# Fitting a nanobody to a nucleotidyl transferase domain

The surface this nanobody covers is mostly hydrophobic: isoleucines, leucines and valines spread across strands, helices and loops, with a glutamate and a histidine among the polar partners. It belongs to a polymerase nucleotidyl transferase domain-containing protein from candidate division MSBL1.

Target: MGRIEEEHAENVEDIILYGSYARGEADAESDVDVLIVWNGNLSEGREQIAELATEALLEHDVIVSPKVVSPKNYEEMKKSGLPFMENVRQEGIKIG

Starting nanobody: EVQLVESGGGLVQAGGSLRLSCVASGISSSLLYMAWYRQPPGNERDWVATIFVTLPLYADSVKGRFTVSRDNAKNTLYLQMNSLEPEDTATYYCWDALRNIWGQGTLVTVSS

The two are predicted to dock like this:
Amino acid sequence: MGRIEEEHAENVEDIILYGSYARGEADAESDVDVLIVWNGNLSEGREQIAELATEALLEHDVIVSPKVVSPKNYEEMKKSGLPFMENVRQEGIKIG
Amino acid sequence: EVQLVESGGGLVQAGGSLRLSCVASGISSSLLYMAWYRQPPGNERDWVATIFVTLPLYADSVKGRFTVSRDNAKNTLYLQMNSLEPEDTATYYCWDALRNIWGQGTLVTVSS
Repeated sequence: MGRIEEEHAENVEDIILYGSYARGEADAESDVDVLIVWNGNLSEGREQIAELATEALLEHDVIVSPKVVSPKNYEEMKKSGLPFMENVRQEGIKIG
Repeated sequence: EVQLVESGGGLVQAGGSLRLSCVASGISSSLLYMAWYRQPPGNERDWVATIFVTLPLYADSVKGRFTVSRDNAKNTLYLQMNSLEPEDTATYYCWDALRNIWGQGTLVTVSS
């Protein structure tokens, strides 16, 4: 539980659940779809979050499907008409 | 069926500490994605803390004072609350984000 986990916590600004779990339609084989707003180096953030997803699979037998974005990119995406962001706007559950 | 039951609330003096527990029953899976919310009297429900896998997140108003943790063997989520202030007075709820279920809440009253 060293420096990497503390760095994870400090860089994560928000976690947004979307997809089948957010719609209440998930089953045992459904991925946990999350959008993570990461304030920091994105390449490092994606690597750190991939390690977290691996832990979820190994210890909890749950597949986490993360999408990691910067705060600026998230704000720009919220203004866009992209199909992905339309799903997040319509069904997303903010937990952060 | 899955149920969440909070406990540990009560009356405490400002500056004091409490530990809240949220015990999950009827679960066949882990408490992967859990959160604490609170509802101050006469106000809306506010987010307090989240634990996602091993990653904790906190509202700015509680950072450094509150700690969320989980004991998977006991199917229990904890909220350790230190340096309590009167504005922390609220009913505290735990929430399982993946199953979208809430506990019934536990009242915390912080007196000055």

Every structure and binding outcome here is computed rather than measured. Each step applies one or more swaps to the parent, meaning the best design so far. Numbering is sequential along each chain, and residues belong to the binder unless marked as the target's.

## Step 1: F52->T + V53->F

On this prediction, F52->T + V53->F would make binding much weaker. In the parent's CDR2, F52 rests against target I15, V34, L52 and V64, and V53 against target L52, E55 and A56. The variant cannot be placed reliably. Lost hydrophobic surface at 52 or crowding at 53 could be responsible.

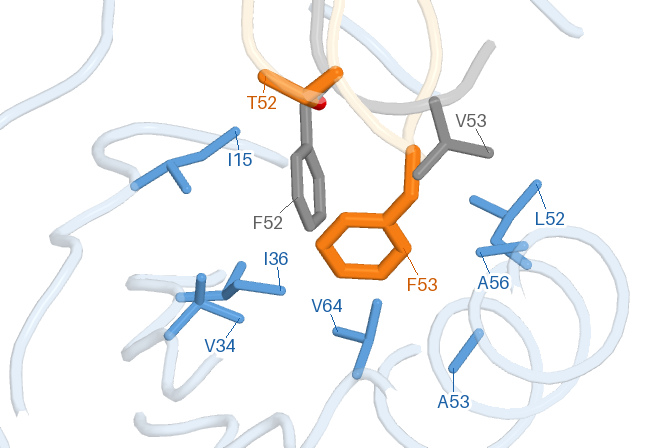
F52->T + V53->F near target I15, V34 and L52, with old side chains gray, new ones orange and target residues blue. In every panel, a dashed line is a polar contact in that particular model; the text follows the consensus of the predictions, so the two can differ.

## Step 2: S30->D + L98->P

The S30->D + L98->P variant is predicted to bind far less strongly than the parent. In CDR1, position 30 loses its hydrogen bond to target H60. In CDR3, leucine touches target L17, Y21 and V32, while proline keeps only the tyrosine contact and may also constrain the loop.

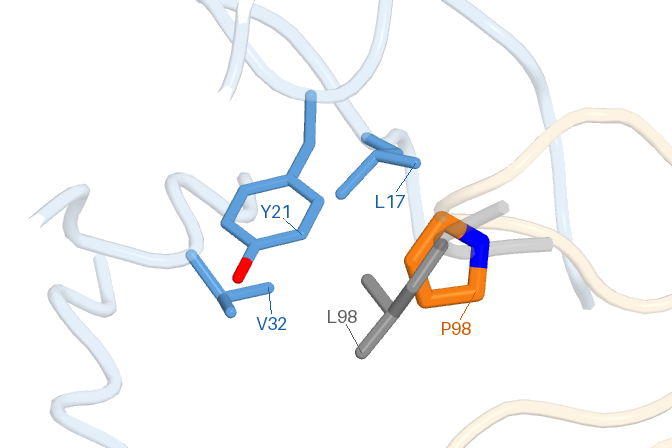
L98->P beside target L17, Y21 and V32.

## Step 3: S30->R + T54->S

With S30->R + T54->S, the modelled hold is tighter. The long arginine trades target H60 for contact with target V62 and a hydrogen bond to the backbone of target A28. In CDR2, serine preserves threonine's hydrogen bond to target E55. Either swap could supply the gain, and both carry forward.

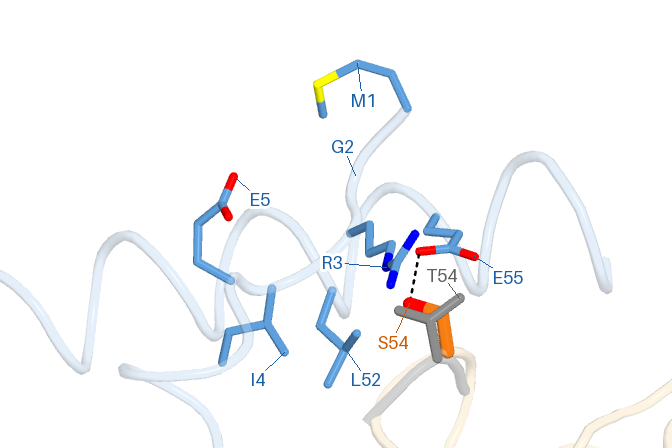
T54->S near target I4, L52 and E55.

## Step 4: Y33->V + L55->F

In this binder, Y33->V + L55->F leaves predicted binding about the same. CDR1's Y33 touches target I15 and hydrogen-bonds to its backbone, whereas valine meets target I95. T50, F52 and W95 also gain contact there, perhaps compensating. In CDR2, F55 keeps leucine's partners, target I4, A9, V12 and L52. The parent stays.

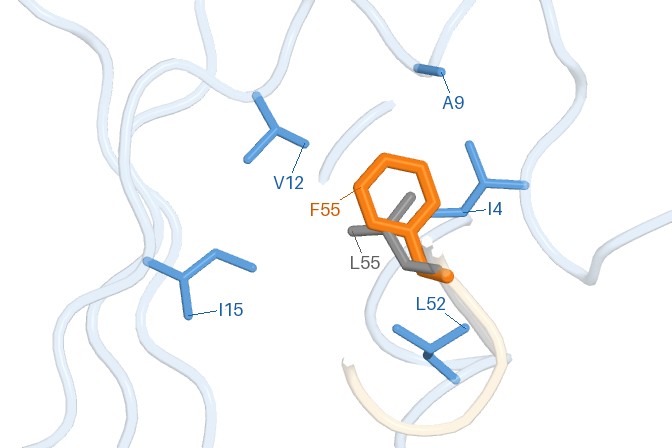
L55->F among target I4, A9, V12 and L52.

## Step 5: L32->T + L98->F

Checked in silico, L32->T + L98->F looks like a downgrade. In CDR1, threonine adds a hydrogen bond to target H60, which leucine merely touches. However, F98 loses target L17, and Y33 shifts off target I15. The ring may fit this patch less well than leucine, though neither swap is isolated.

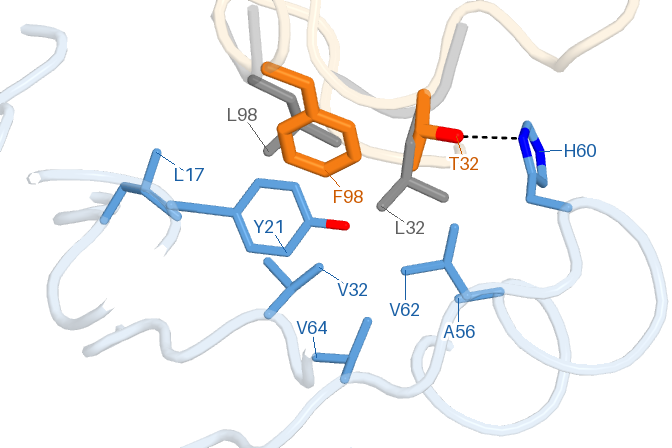
L32->T + L98->F with target L17, Y21, V32 and H60.

## Step 6: R30->T

Built from the parent, the R30->T variant is computed to be neither clearly stronger nor weaker. Threonine gives up target A28 and V62 and settles against target H60, suggesting that arginine's hydrogen bond is dispensable. R30 stays.

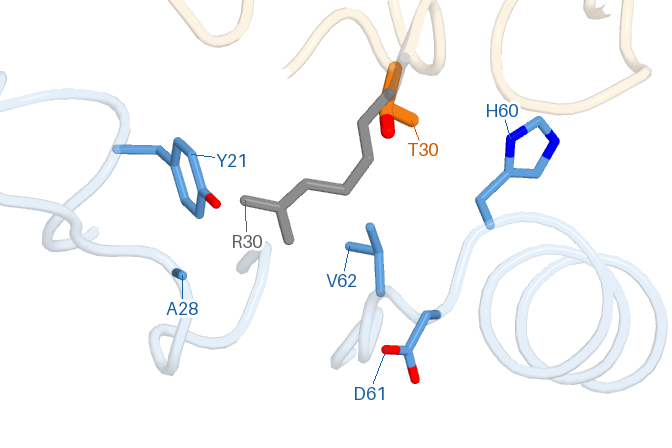
R30->T near target A28, H60 and V62.

## Step 7: F52->L + L57->F

F52->L + L57->F is expected to make binding much weaker. The parent's F52 and L57, both in CDR2, share target I15, with L57 also touching target V12 and I95. Moving the ring between them may spoil the fit, but there is no dependable modelled arrangement to show how.

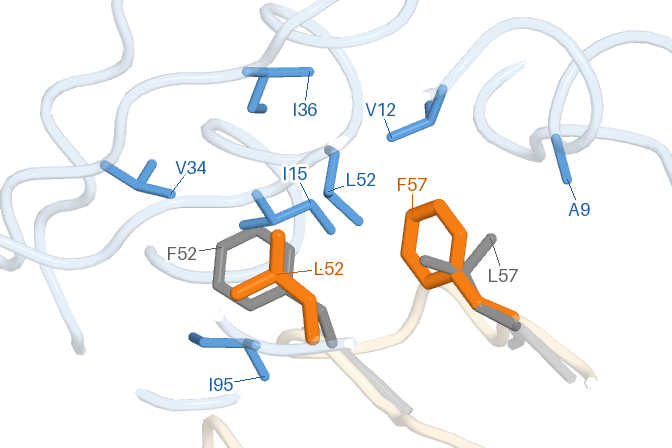
F52->L + L57->F with target V12, I15, V34 and I95.

## Step 8: S54->T + L55->I

The S54->T + L55->I variant is predicted to bind less strongly than the parent. T54 only grazes target E55, without serine's hydrogen bond, and I55 loses target I4 and A9. Both new side chains branch close to the backbone, which may be awkward at adjacent positions.

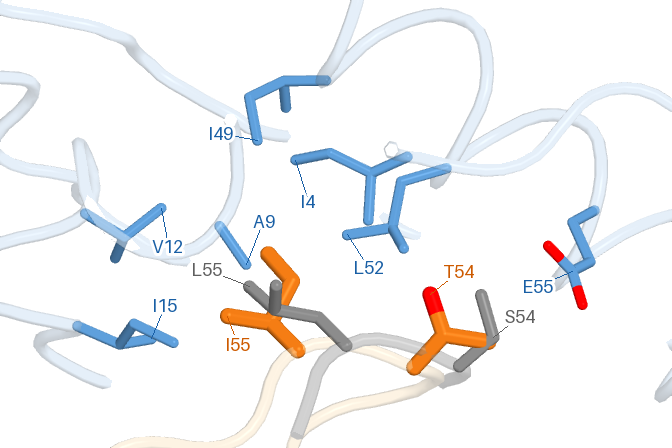
S54->T + L55->I near target I4, A9, L52 and E55.

## Step 9: Y33->L + F52->V

After Y33->L + F52->V, the computed hold is about as tight as before. Position 33 moves from target I15 to target I95, while the smaller V52 keeps only target I15. New contacts from W95 and A97 to target I95 may offset the losses. Neither swap is kept.

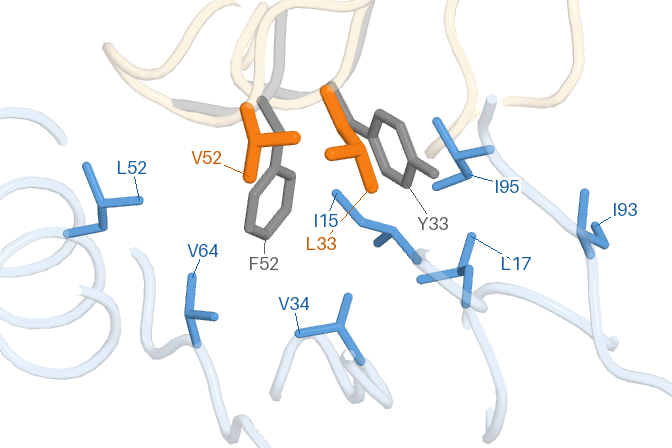
Y33->L + F52->V with target I15, V34, L52 and I95.

## Step 10: S54->M

In this binder, S54->M reduces predicted binding. Methionine lies against target M1, L52 and E55 but lacks serine's hydrogen bond to the glutamate. Extra nonpolar contact seems a poor substitute for a hydroxyl beside that charged group.

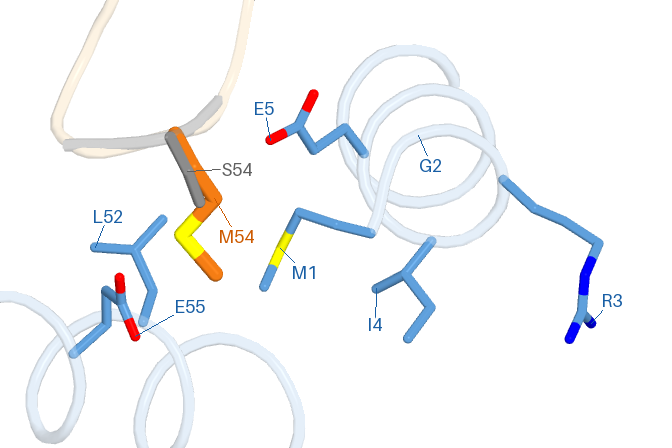
S54->M beside target M1, L52 and E55.

## Step 11: S54->F

In silico, S54->F looks like a downgrade. The ring reaches target R3, E5, E51, L52 and E55, but the hydrogen bond is again lost. These mostly charged neighbours probably suit a small polar side chain better.

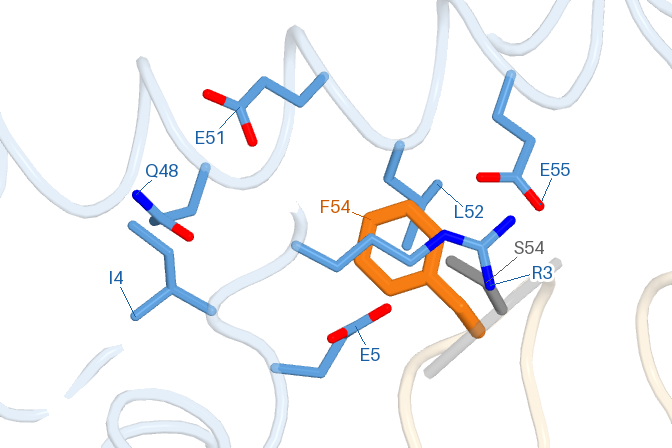
S54->F among target R3, E5, E51 and E55.

## Step 12: Y33->Q

Set against the parent, the Y33->Q variant is predicted to be much the weaker binder. Glutamine leaves target I15 and its backbone for target I95. Valine and leucine do likewise in paired swaps with little net cost, so the likelier problem is a polar amide in hydrophobic surroundings.

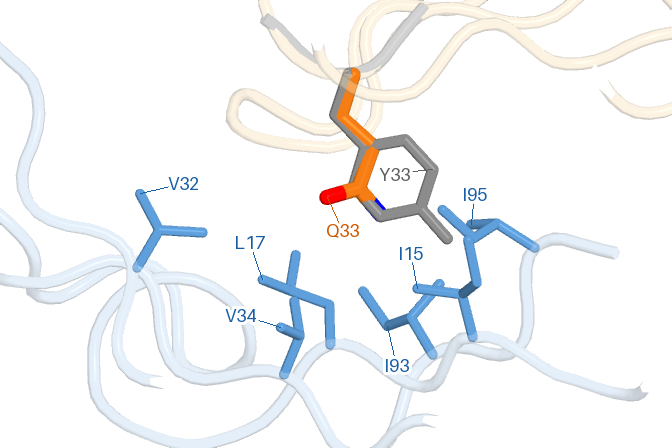
Y33->Q near target I15, L17 and I95.

## Step 13: Y33->F + V53->I

On this prediction, Y33->F + V53->I would make binding stronger. Without its hydroxyl, the ring leaves target I15 for target V32. Isoleucine brings an extra carbon to valine's partners, target L52, E55 and A56. T50 also gains a hydrogen bond to the backbone of target I95. Better hydrophobic fit is plausible, though the swaps' contributions cannot be separated. Both join the parent.

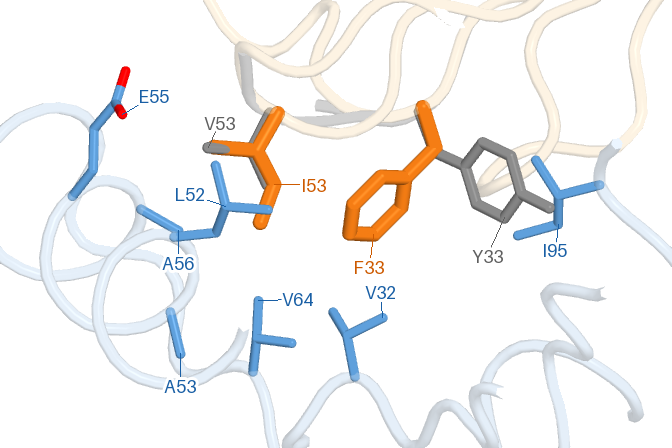
Y33->F + V53->I with target V32, L52, E55 and A56.

## Step 14: L32->I + L55->V

As modelled, the L32->I + L55->V variant binds less strongly than the parent. I32 retains target H60 and V62, while the shorter V55 keeps target A9 and L52 but loses target I4. As in step 8, reduced reach at 55 is a possible cause.

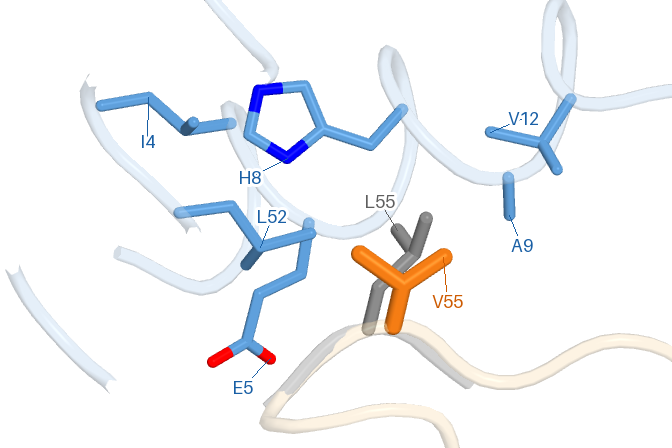
L55->V near target I4, A9 and L52.

## Step 15: I53->H + L55->R

With I53->H + L55->R, the predicted hold is far looser. Both parent side chains lean on target L52, and polar or charged replacements probably suit that nonpolar surface poorly. No trustworthy placement emerges, so their contacts are unknown.

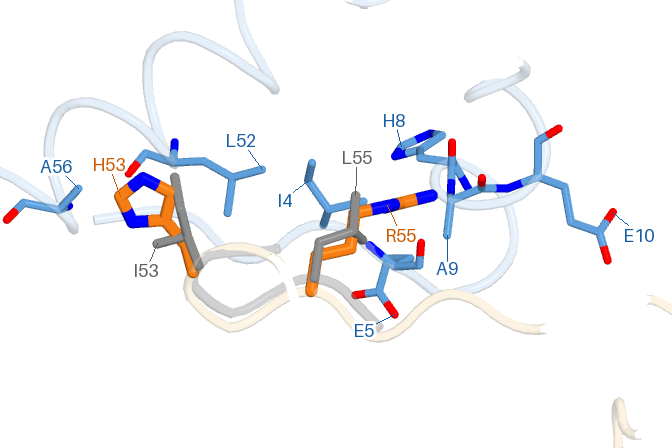
I53->H + L55->R laid onto the parent's pose, near target A9, L52 and A56.

## Step 16: F33->Y + L98->I

Here, F33->Y + L98->I reduces computed binding. Tyrosine regains its hydrogen bond to the backbone of target I15, while T50 loses its own to target I95. I98 keeps target Y21 and V32 but misses target L17, as proline and phenylalanine do. Either swap may contribute.

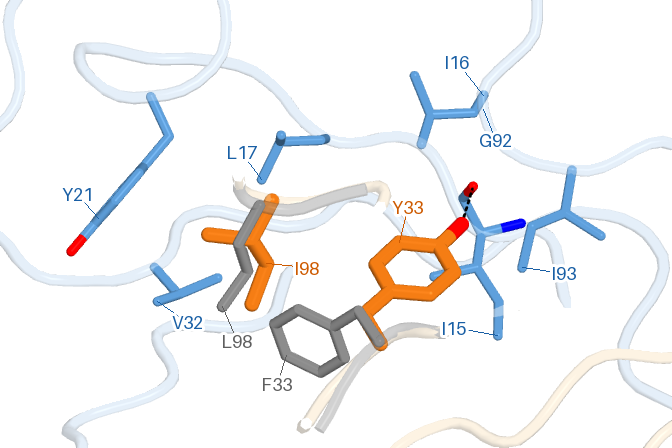
F33->Y + L98->I with target I15, L17, Y21 and V32.

## Step 17: F52->L

Checked in silico, F52->L looks like an upgrade, and it is kept. Leucine retains target I15 but gives up target V34 and L52, so its own contacts do not explain the gain. The binder may settle differently: F33 now reaches target V64, and framework Y37 hydrogen-bonds to the backbone of target G96. The loss in step 7 may therefore reflect L57->F or the different parent.

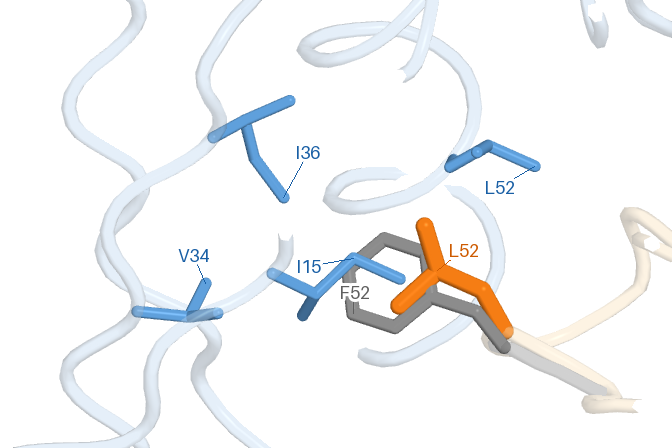
F52->L beside target I15, V34, I36 and L52.

## The resulting nanobody

The best design overall carries S30->R + Y33->F + F52->L + V53->I + T54->S. It is predicted to bind far better than the start, with a confidently modelled interface.

Final nanobody: EVQLVESGGGLVQAGGSLRLSCVASGISSRLLFMAWYRQPPGNERDWVATILISLPLYADSVKGRFTVSRDNAKNTLYLQMNSLEPEDTATYYCWDALRNIWGQGTLVTVSS

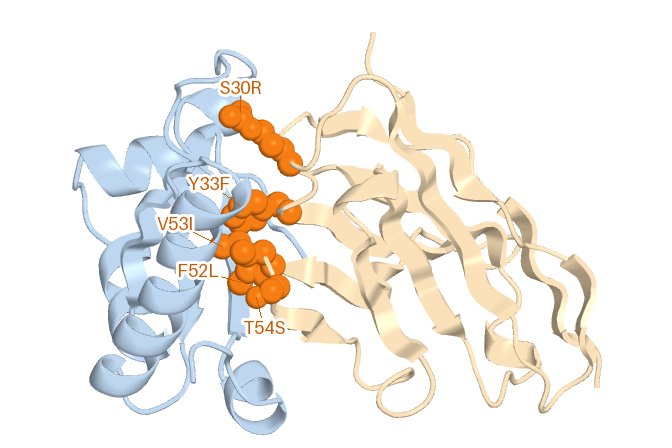
The final complex, with the target pale blue, the binder pale orange and side chains that differ from the start as orange spheres.

## What this target wants

The predictions favor a hydrophobic centre: F33 against target V32, V64 and I95, L52 and L57 on target I15, and L98 across target L17, Y21 and V32. Aliphatic I53 and L55 cover target L52, although their evidence comes from paired swaps. Around them, L32 meets target H60 and V62, and W95 meets target I93 and I95.

At 54, they favor a small hydroxyl that can hydrogen-bond to target E55. Position 30 accepts arginine or threonine about equally.

The clearest predicted things to avoid are glutamine at 33 and large nonpolar side chains at 54. Paired swaps also caution against replacing L98, or placing rings at 53 or 57, or using valine, isoleucine or arginine at 55. Touching more target residues is no guarantee: at both 52 and 54, the predictions can favor the smaller side chain with fewer partners.